# Side chain by side chain: a minibinder for a receiver domain

The surface covered by this binder is a largely hydrophobic patch on a response regulator receiver domain protein from Corynebacterium durum. Much of it lies along one helix, where isoleucine, valine and leucine side chains sit beside a small glycine and alanine. Nearby loops and a second helix extend the patch and add polar groups.

Target sequence: MKNNVVIVDDHEIVLIGISALINSSNTCTMVGAYHTVQEVAEHVNDHTKPPIDVVLLDLRLSDNSCPHDNINYLHELDLTVLIFSACESPYLTRQALTAGVDGIVEKSTSSENIIQAINAACSNPHNPVTSWLATNCVPLSPRQREVLELYALGEPAKRVASLTGLSVETVNDYLSRIRTKYAQAGRPTFSKVDLVLRALEDGLIPGPRDVRVRTLR

The starting design, a 66-residue minibinder: SISFEEFFELLEEMQKNGGTTSEENAEKMKEFHRENPKIFSEEFYEQLYKVDPELAKKFAEMIKSN

Folding the sequences together gives this model.
């Protein structure tokens, strides 16, 4: 039996290409190509359409929907979800992992690896958040992460202290330990701008084109 | 060779340029085409033609050239 695949992506040429790739396989067939997750819900509710085994979800959609909400929505429809991404936004990738996405497929990988990843997710879905964090991030404690996120978004140390229930002295101690962890990883932070860049690189704060999941104030 | 994503980015760029591309990019696309013959079925060309007939013609011409 072939796996029934749906893709959500807003680039028409990409939709044609991925449909051709999927349909050229012995193991998968494309049963829908959509621009929004709402169109996937319409597919699920349309009794004339085949069931969906997996959704390939682009991280960045033109409707400005965020990955966290999109994945939760598709999971409420009882669908398996893979992000299908160029991996250009660590923030959006972290959102998807935090939402419990069932796997990641890099658009830059080979055609054979794309098909293999789809089949693997249909058989044994798993969230790769732990390995992604180990490979792509400096290991910060939950409290260190909270402090860095607020500080990197532009809050002065006094405001970070107010928002976290810490003293300003304690916030500064956290920032010092955070800078030490980055330096030990070969990623030194000589200024606040460097800390902002590290937070962006590790997906802790939104980049210029990213949809914010929530306000950290 | 180039990836799936890189190929379709080049094809989109070719579309934006009125069906033209650089010699270097044409060779990258030809290599991907050779490595992935099952993708470039009659159905693929039919769908591409529906979206952009000029691109479909120019792409087919490019693939057949040496």
């Amino acid at each position: 039996m072939k796996n029934n695949v749906v893709i959500v992506d807003d680039h028409e040429i990409v939709l044609i290409g991925i449909s051709a790739l999927i349909n050229s396989s012995n193991t998968c067939t494309m049963v829908g190509a959509y621009h929004t997750v709402q169109e996937v819900a319409e597919h699920v509710n349309d009794h004339t359409k085949p069931p969906i085994d997996v959704v390939l979800l682009d991280l960045r959609l033109s409707d400005n929907s965020c990955p966290h909400d999109n994945i939760n929505y598709l999971h409420e429809l009882d669908l398996t979800v893979l992000i299908f991404s160029a991996c250009e936004s660590p923030y959006l990738t972290r959102q998807a992992l935090t939402a419990g996405v069932d796997g990641i497929v890099e658009k830059s990988t080979s055609s054979e690896n794309i098909i293999q990843a789809i089949n693997a997710a249909c058989s044994n879905p798993h969230n790769p958040v732990t390995s992604w964090l180990a490979t792509n991030c400096v290991p910060l404690s939950p409290r260190q992460r909270e402090v860095l996120e607020l500080y990197a978004l532009g809050e002065p140390a006094k405001r970070v202290a107010s928002l976290t229930g810490l003293s300003v002295e304690t916030v500064n101690d956290y920032l010092s330990r955070i800078r030490t962890k980055y330096a030990q990883a070969g990623r030194p932070t000589f200024s606040k701008v460097d800390l902002v860049l590290r937070a962006l690189e590790d997906g802790l704060i939104p980049g210029p084109r990213d949809v914010r999941v929530r306000t950290l104030r | 060779s180039i990836s799936f994503e890189e190929f379709f980015e080049l094809l989109e760029e070719m579309q934006k340029n009125g069906g033209t591309t650089s010699e270097e990019n044409a060779e990258k696309m030809k290599e991907f085409h050779r490595e992935n013959p099952k993708i470039f079925s009659e159905e693929f060309y039919e769908q591409l033609y529906k979206v952009d007939p000029e691109l479909a013609k120019k792409f087919a011409e490019m693939i057949k050239s040496n």

The binder met this surface mainly through its first and third helices. Each design below made one substitution in the parent, meaning the best design up to that point. Every structure and every effect on binding described here was predicted by computation, not measured.

## 1. Phe4Tyr

Phe4Tyr, in the binder's first helix, ranked lower than the starting design. Phe4 lay against the target's Gly17, Ile18, Leu21 and Ile114. Tyrosine kept those neighbours and added hydrogen bonds to the target backbone at Val14 and Ile18. Burying a hydroxyl in so hydrophobic a spot may have cost more than the bonds repaid.

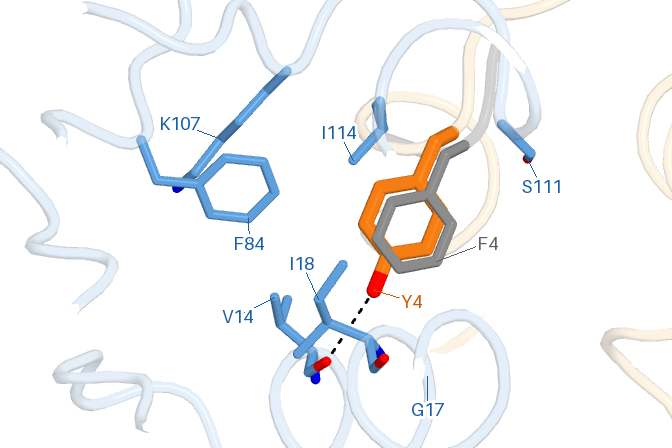
Phe4Tyr, with the old side chain in gray, the new one in orange and target residues, including Val14, Gly17, Ile18 and Ile114, in blue. Here and below, any dashes link polar atoms that lie close in one sampled model; the discussion ignores those that don't recur across predictions.

## 2. Lys38Thr

Lys38Thr, in a binder loop, left the ranking about where it was. Lysine only grazed the target's Ser24, and threonine made similarly faint contact with Ala20 and Ser24. Neither appeared to contribute much, and Lys38 stayed.

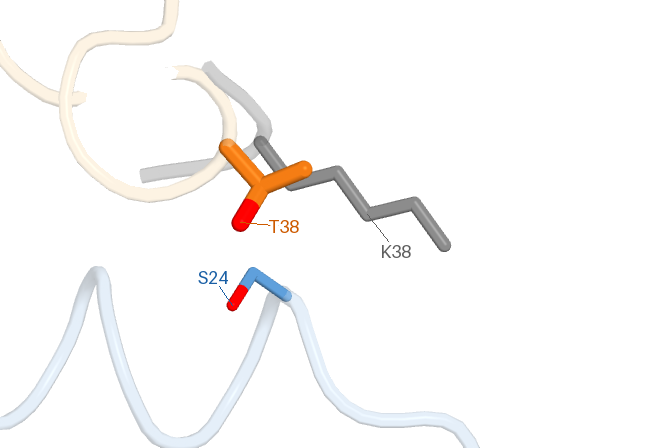
Lys38Thr beside the target's Ser24.

## 3. Phe44Met

With Phe44Met in the third helix, the design came out level with its parent in the prediction. Methionine covered the target's Ile16 and Ala20 just as the ring had, suggesting that either hydrophobic shape can serve here. Elsewhere, the binder's Glu5 gained a hydrogen bond to the backbone of target Ser108. The parent kept Phe44.

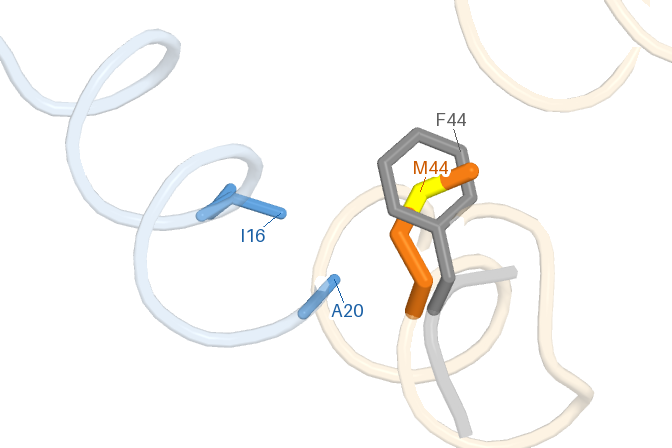
Phe44Met with the target's Ile16 and Ala20.

## 4. Val51Leu

Val51Leu, further along the third helix, gave a design expected to be a stronger binder. Valine touched the target's Glu12 and Ile16, while leucine reached Ile13 as well. Its extra carbon probably helped it fill the space against the target helix, although the Ile13 contact did not persist in later parents. This design became the parent.

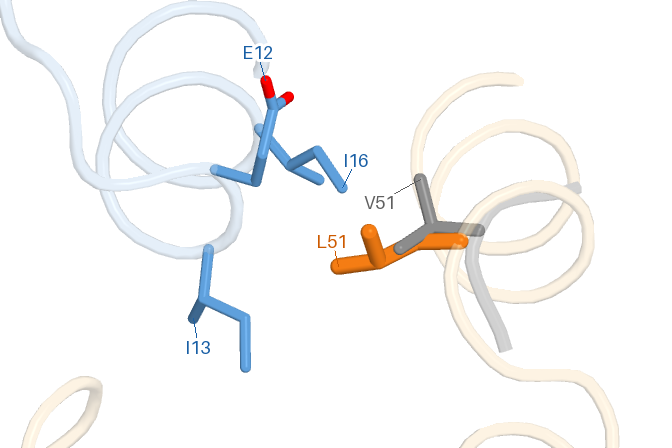
Val51Leu alongside the target's Glu12, Ile13 and Ile16.

## 5. Ser3Met

Ser3Met, just before the first helix, ranked about the same as the parent. Serine rested against the target's Ser108, whereas the longer methionine lay against Thr109 and Ser110. Trading one polar stretch of loop for another presumably offered a hydrophobic side chain little, and Ser3 was retained.

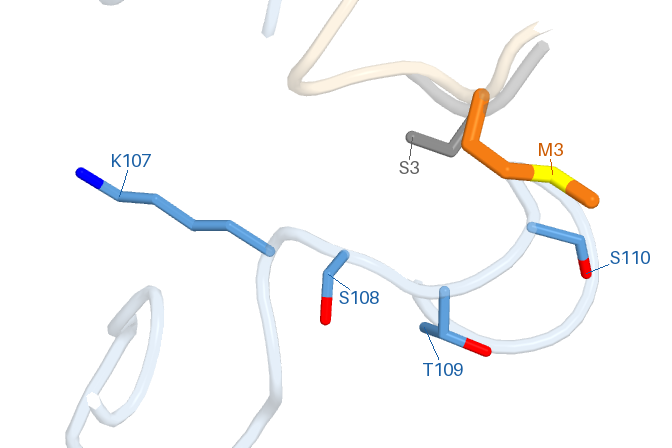
Ser3Met near the target loop from Lys107 to Ser110.

## 6. Phe8Leu

The first-helix substitution Phe8Leu came out ahead in the prediction. Phenylalanine had contacted the target's Ile13 and Gly17, and leucine met Ile13 and Val14 instead. Meanwhile, the binder's Phe4 lost contact with target Ile114. A compact, branched hydrophobic side chain may fit among these aliphatic residues more comfortably than a rigid ring. Leu8 was carried forward with Leu51.

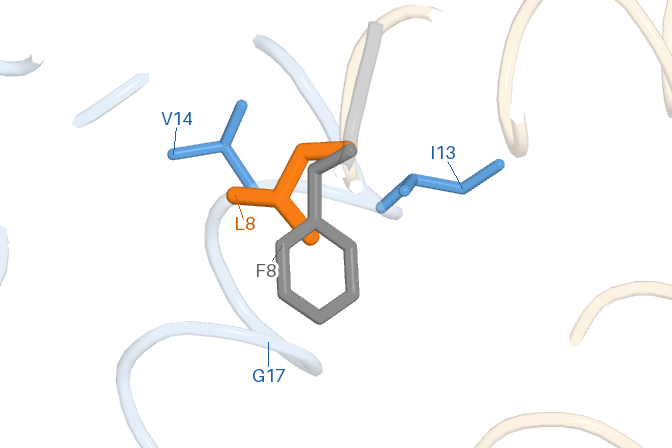
Phe8Leu with the target's Ile13, Val14 and Gly17.

## 7. Leu11Tyr

A helical turn further on, Leu11Tyr ranked far lower than the parent. Leucine had leaned on the target's Ile13, but tyrosine found no stable partner. The binder also lost the contacts of Phe4 with target Leu21 and of Gln15 with target Ile13, along with the hydrogen bond from Glu5 to target Ser108.

New contacts formed between binder Lys38 and target Ser24, and between binder Phe44 and target Ile13 and Gly17. Such scattered changes suggest that the larger ring did not fit and shifted the binder's seating. Leu11 stayed.

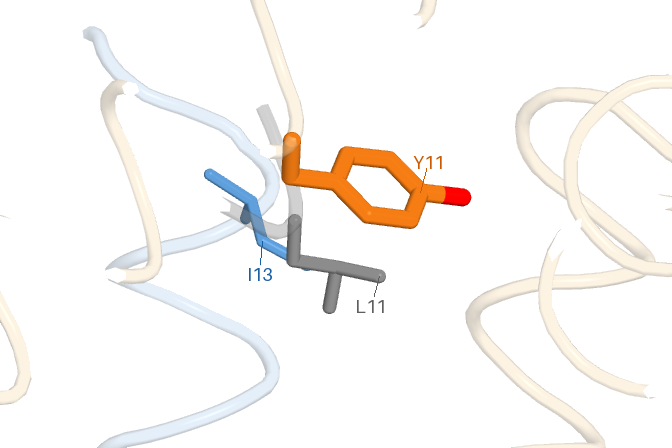
Leu11Tyr and the target's Ile13.

## 8. Gln15Tyr

Gln15Tyr, also in the first helix, made no clear difference to the prediction. Both side chains touched the target's Ile13, and the ring found no additional partner. This position seemed to have room for bulk without rewarding it, so the parent was unchanged.

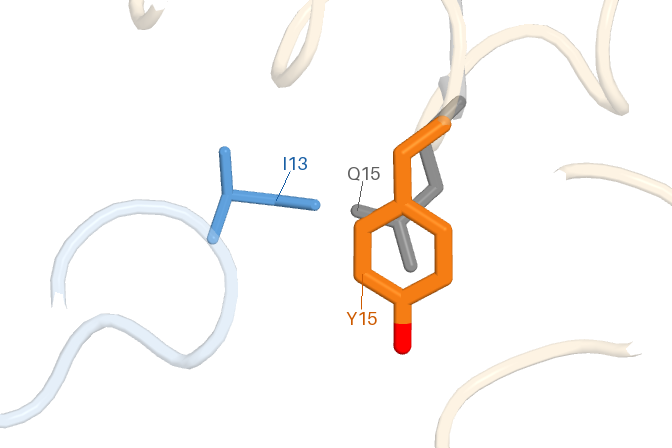
Gln15Tyr next to the target's Ile13.

## 9. Gln47Val

The design carrying Gln47Val in the third helix was expected to be a much weaker binder. Glutamine and valine both contacted the target's Ile16, so the contacts do not explain the drop. One possibility is that valine, which branches close to the backbone, suited the helix poorly. Gln47 was kept.

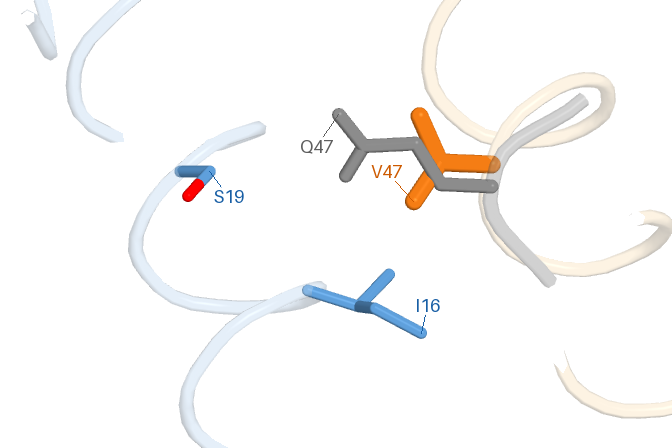
Gln47Val with the target's Ile16 and Ser19.

## 10. Glu5Phe

Glu5Phe, near the start of the first helix, ranked higher. In the parent, glutamate lay against the target's Lys107 and hydrogen-bonded to the backbone of Ser108. Phenylalanine gave up that bond, kept Lys107 and reached Ile18, Phe84 and Ile114. The binder's neighbouring Phe4 also regained target Ile114.

The ring probably buried hydrophobic surface that a charged carboxylate was ill suited to cover. Phe5 joined Leu8 and Leu51 in the new parent.

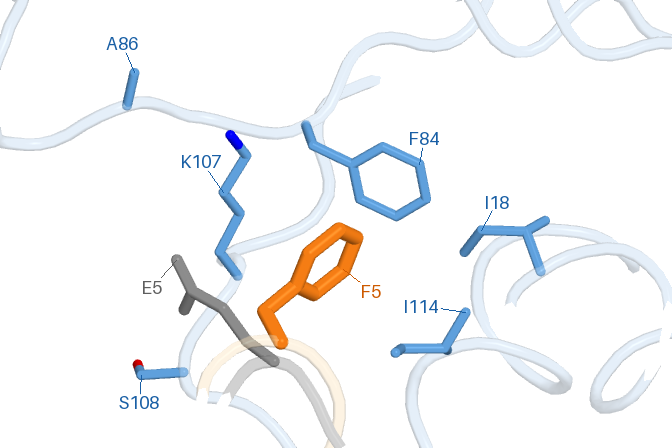
Glu5Phe among target residues including Ile18, Phe84, Lys107, Ser108 and Ile114.

## 11. Ser3Ala

Ser3Ala finished roughly even with the parent in the ranking. From the binder's opening loop, alanine touched the target's Ser108 as serine had. Together with the methionine variant, this suggested that the serine hydroxyl mattered little. The substitution was not carried forward.

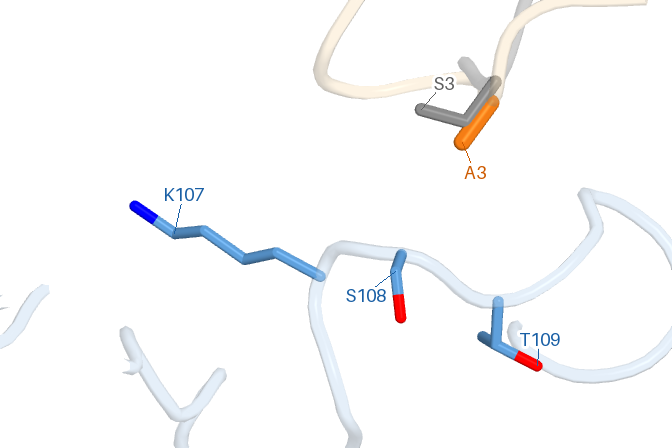
Ser3Ala beside the target's Lys107, Ser108 and Thr109.

## 12. Glu12Lys

Reversing a charge in the binder's first helix with Glu12Lys hardly moved the prediction. Lysine preserved glutamate's contact with the target's Ile13 and added His11. The hydrocarbon stem common to both side chains may have counted for more than the charge at the tip. The binder kept Glu12.

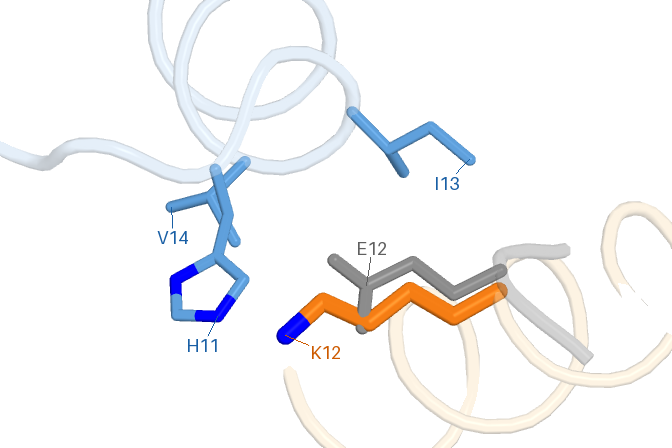
The binder's Glu12Lys with the target's His11, Ile13 and Val14.

## 13. Leu51Tyr

Back in the third helix, Leu51Tyr ranked on a par with the parent. Leucine was by now touching the target's Glu12 and Ile16, and tyrosine contacted both, plus Ile13. Reaching further than valine seemed to be what helped here, with no added return from an aromatic ring. Leu51 remained.

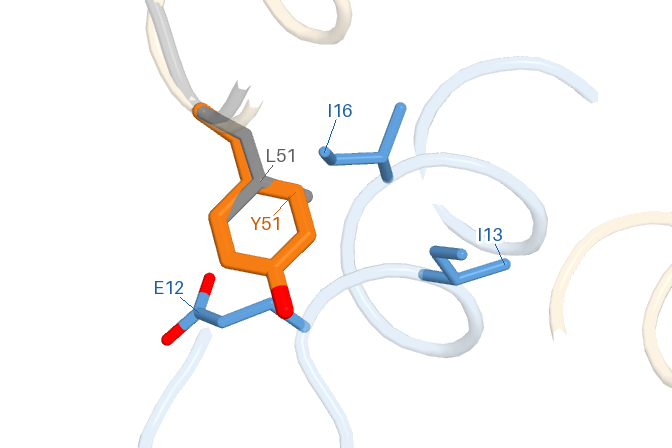
Leu51Tyr alongside the target's Glu12, Ile13 and Ile16.

## 14. Phe5Trp

Phe5Trp was expected to bind about as well as the parent. Tryptophan retained the target's Ile18, Phe84 and Lys107 while exchanging Ile114 for Val14. Either aromatic side chain apparently covered this hydrophobic area to similar effect, and Phe5 stayed in place.

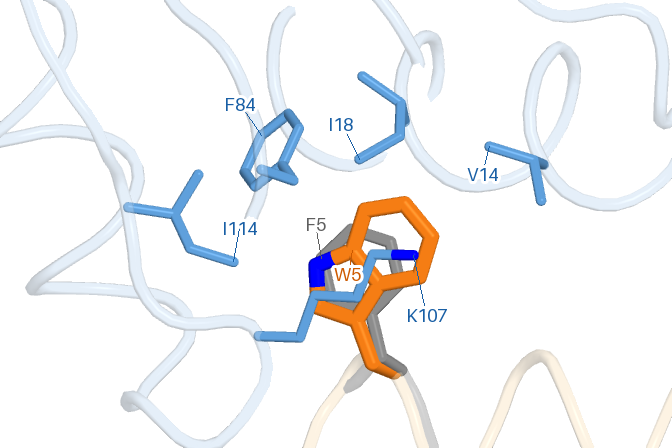
Phe5Trp with the target's Val14, Ile18, Phe84, Lys107 and Ile114.

## 15. Leu8Arg

Leu8Arg came out behind in the prediction. In this parent, leucine touched only the target's Val14, whereas arginine contacted His11, Ile13 and Val14 and hydrogen-bonded to His11. Elsewhere, binder Phe4 gained target Val14 but lost Leu21 and Ile114, binder Phe5 lost target Ile18, and binder Phe44 gained target Gly17.

Accommodating a long, charged side chain may have pulled the first helix's aromatic rings away from their hydrophobic partners. Leu8 was retained.

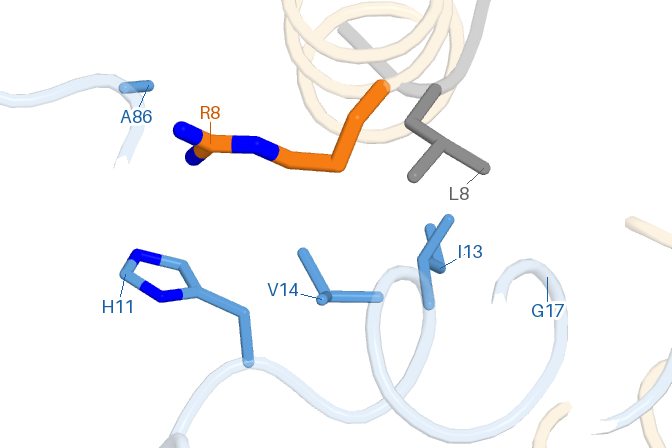
Leu8Arg among target residues including His11, Ile13 and Val14.

## The final design

The best design overall was design 10, which combined Glu5Phe, Phe8Leu and Val51Leu. It ranked far higher than the start, and its interface was predicted with confidence.

Final sequence: SISFFEFLELLEEMQKNGGTTSEENAEKMKEFHRENPKIFSEEFYEQLYKLDPELAKKFAEMIKSN

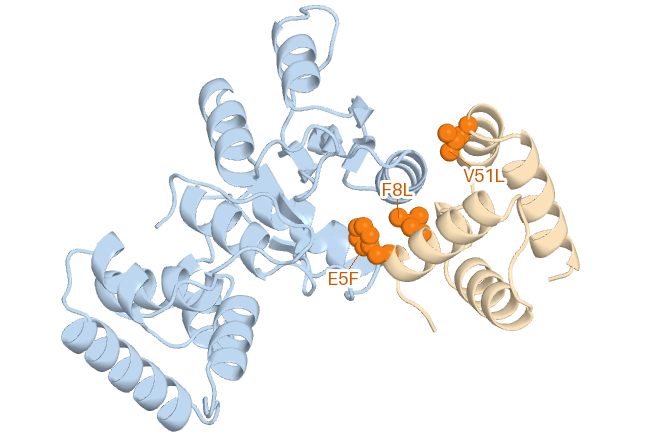
The final complex, with the target in pale blue, the binder in pale orange and the side chains from Glu5Phe, Phe8Leu and Val51Leu as orange spheres.

## What this target wants from a binder

The predictions favor well-fitted hydrophobic side chains along the binder's first helix. Phenylalanine suits position 4, over target Gly17, Ile18, Leu21 and Ile114. Phenylalanine or tryptophan suits position 5, by target Ile18, Phe84 and Lys107. Leucine is preferred at positions 8 and 11, against target Val14 and Ile13 respectively.

In the third helix, which covers target Ile16, they favor phenylalanine or methionine at 44, glutamine over valine at 47, and leucine or tyrosine over valine at 51. Binder positions 3, 12, 15 and 38 tolerated the substitutions tried.

The predictions argue most strongly against tyrosine at 11 and valine at 47, and also against tyrosine at 4 and arginine at 8. Those last two added hydrogen bonds yet ranked lower, so on this surface a new polar contact appears to be a poor trade for hydrophobic fit.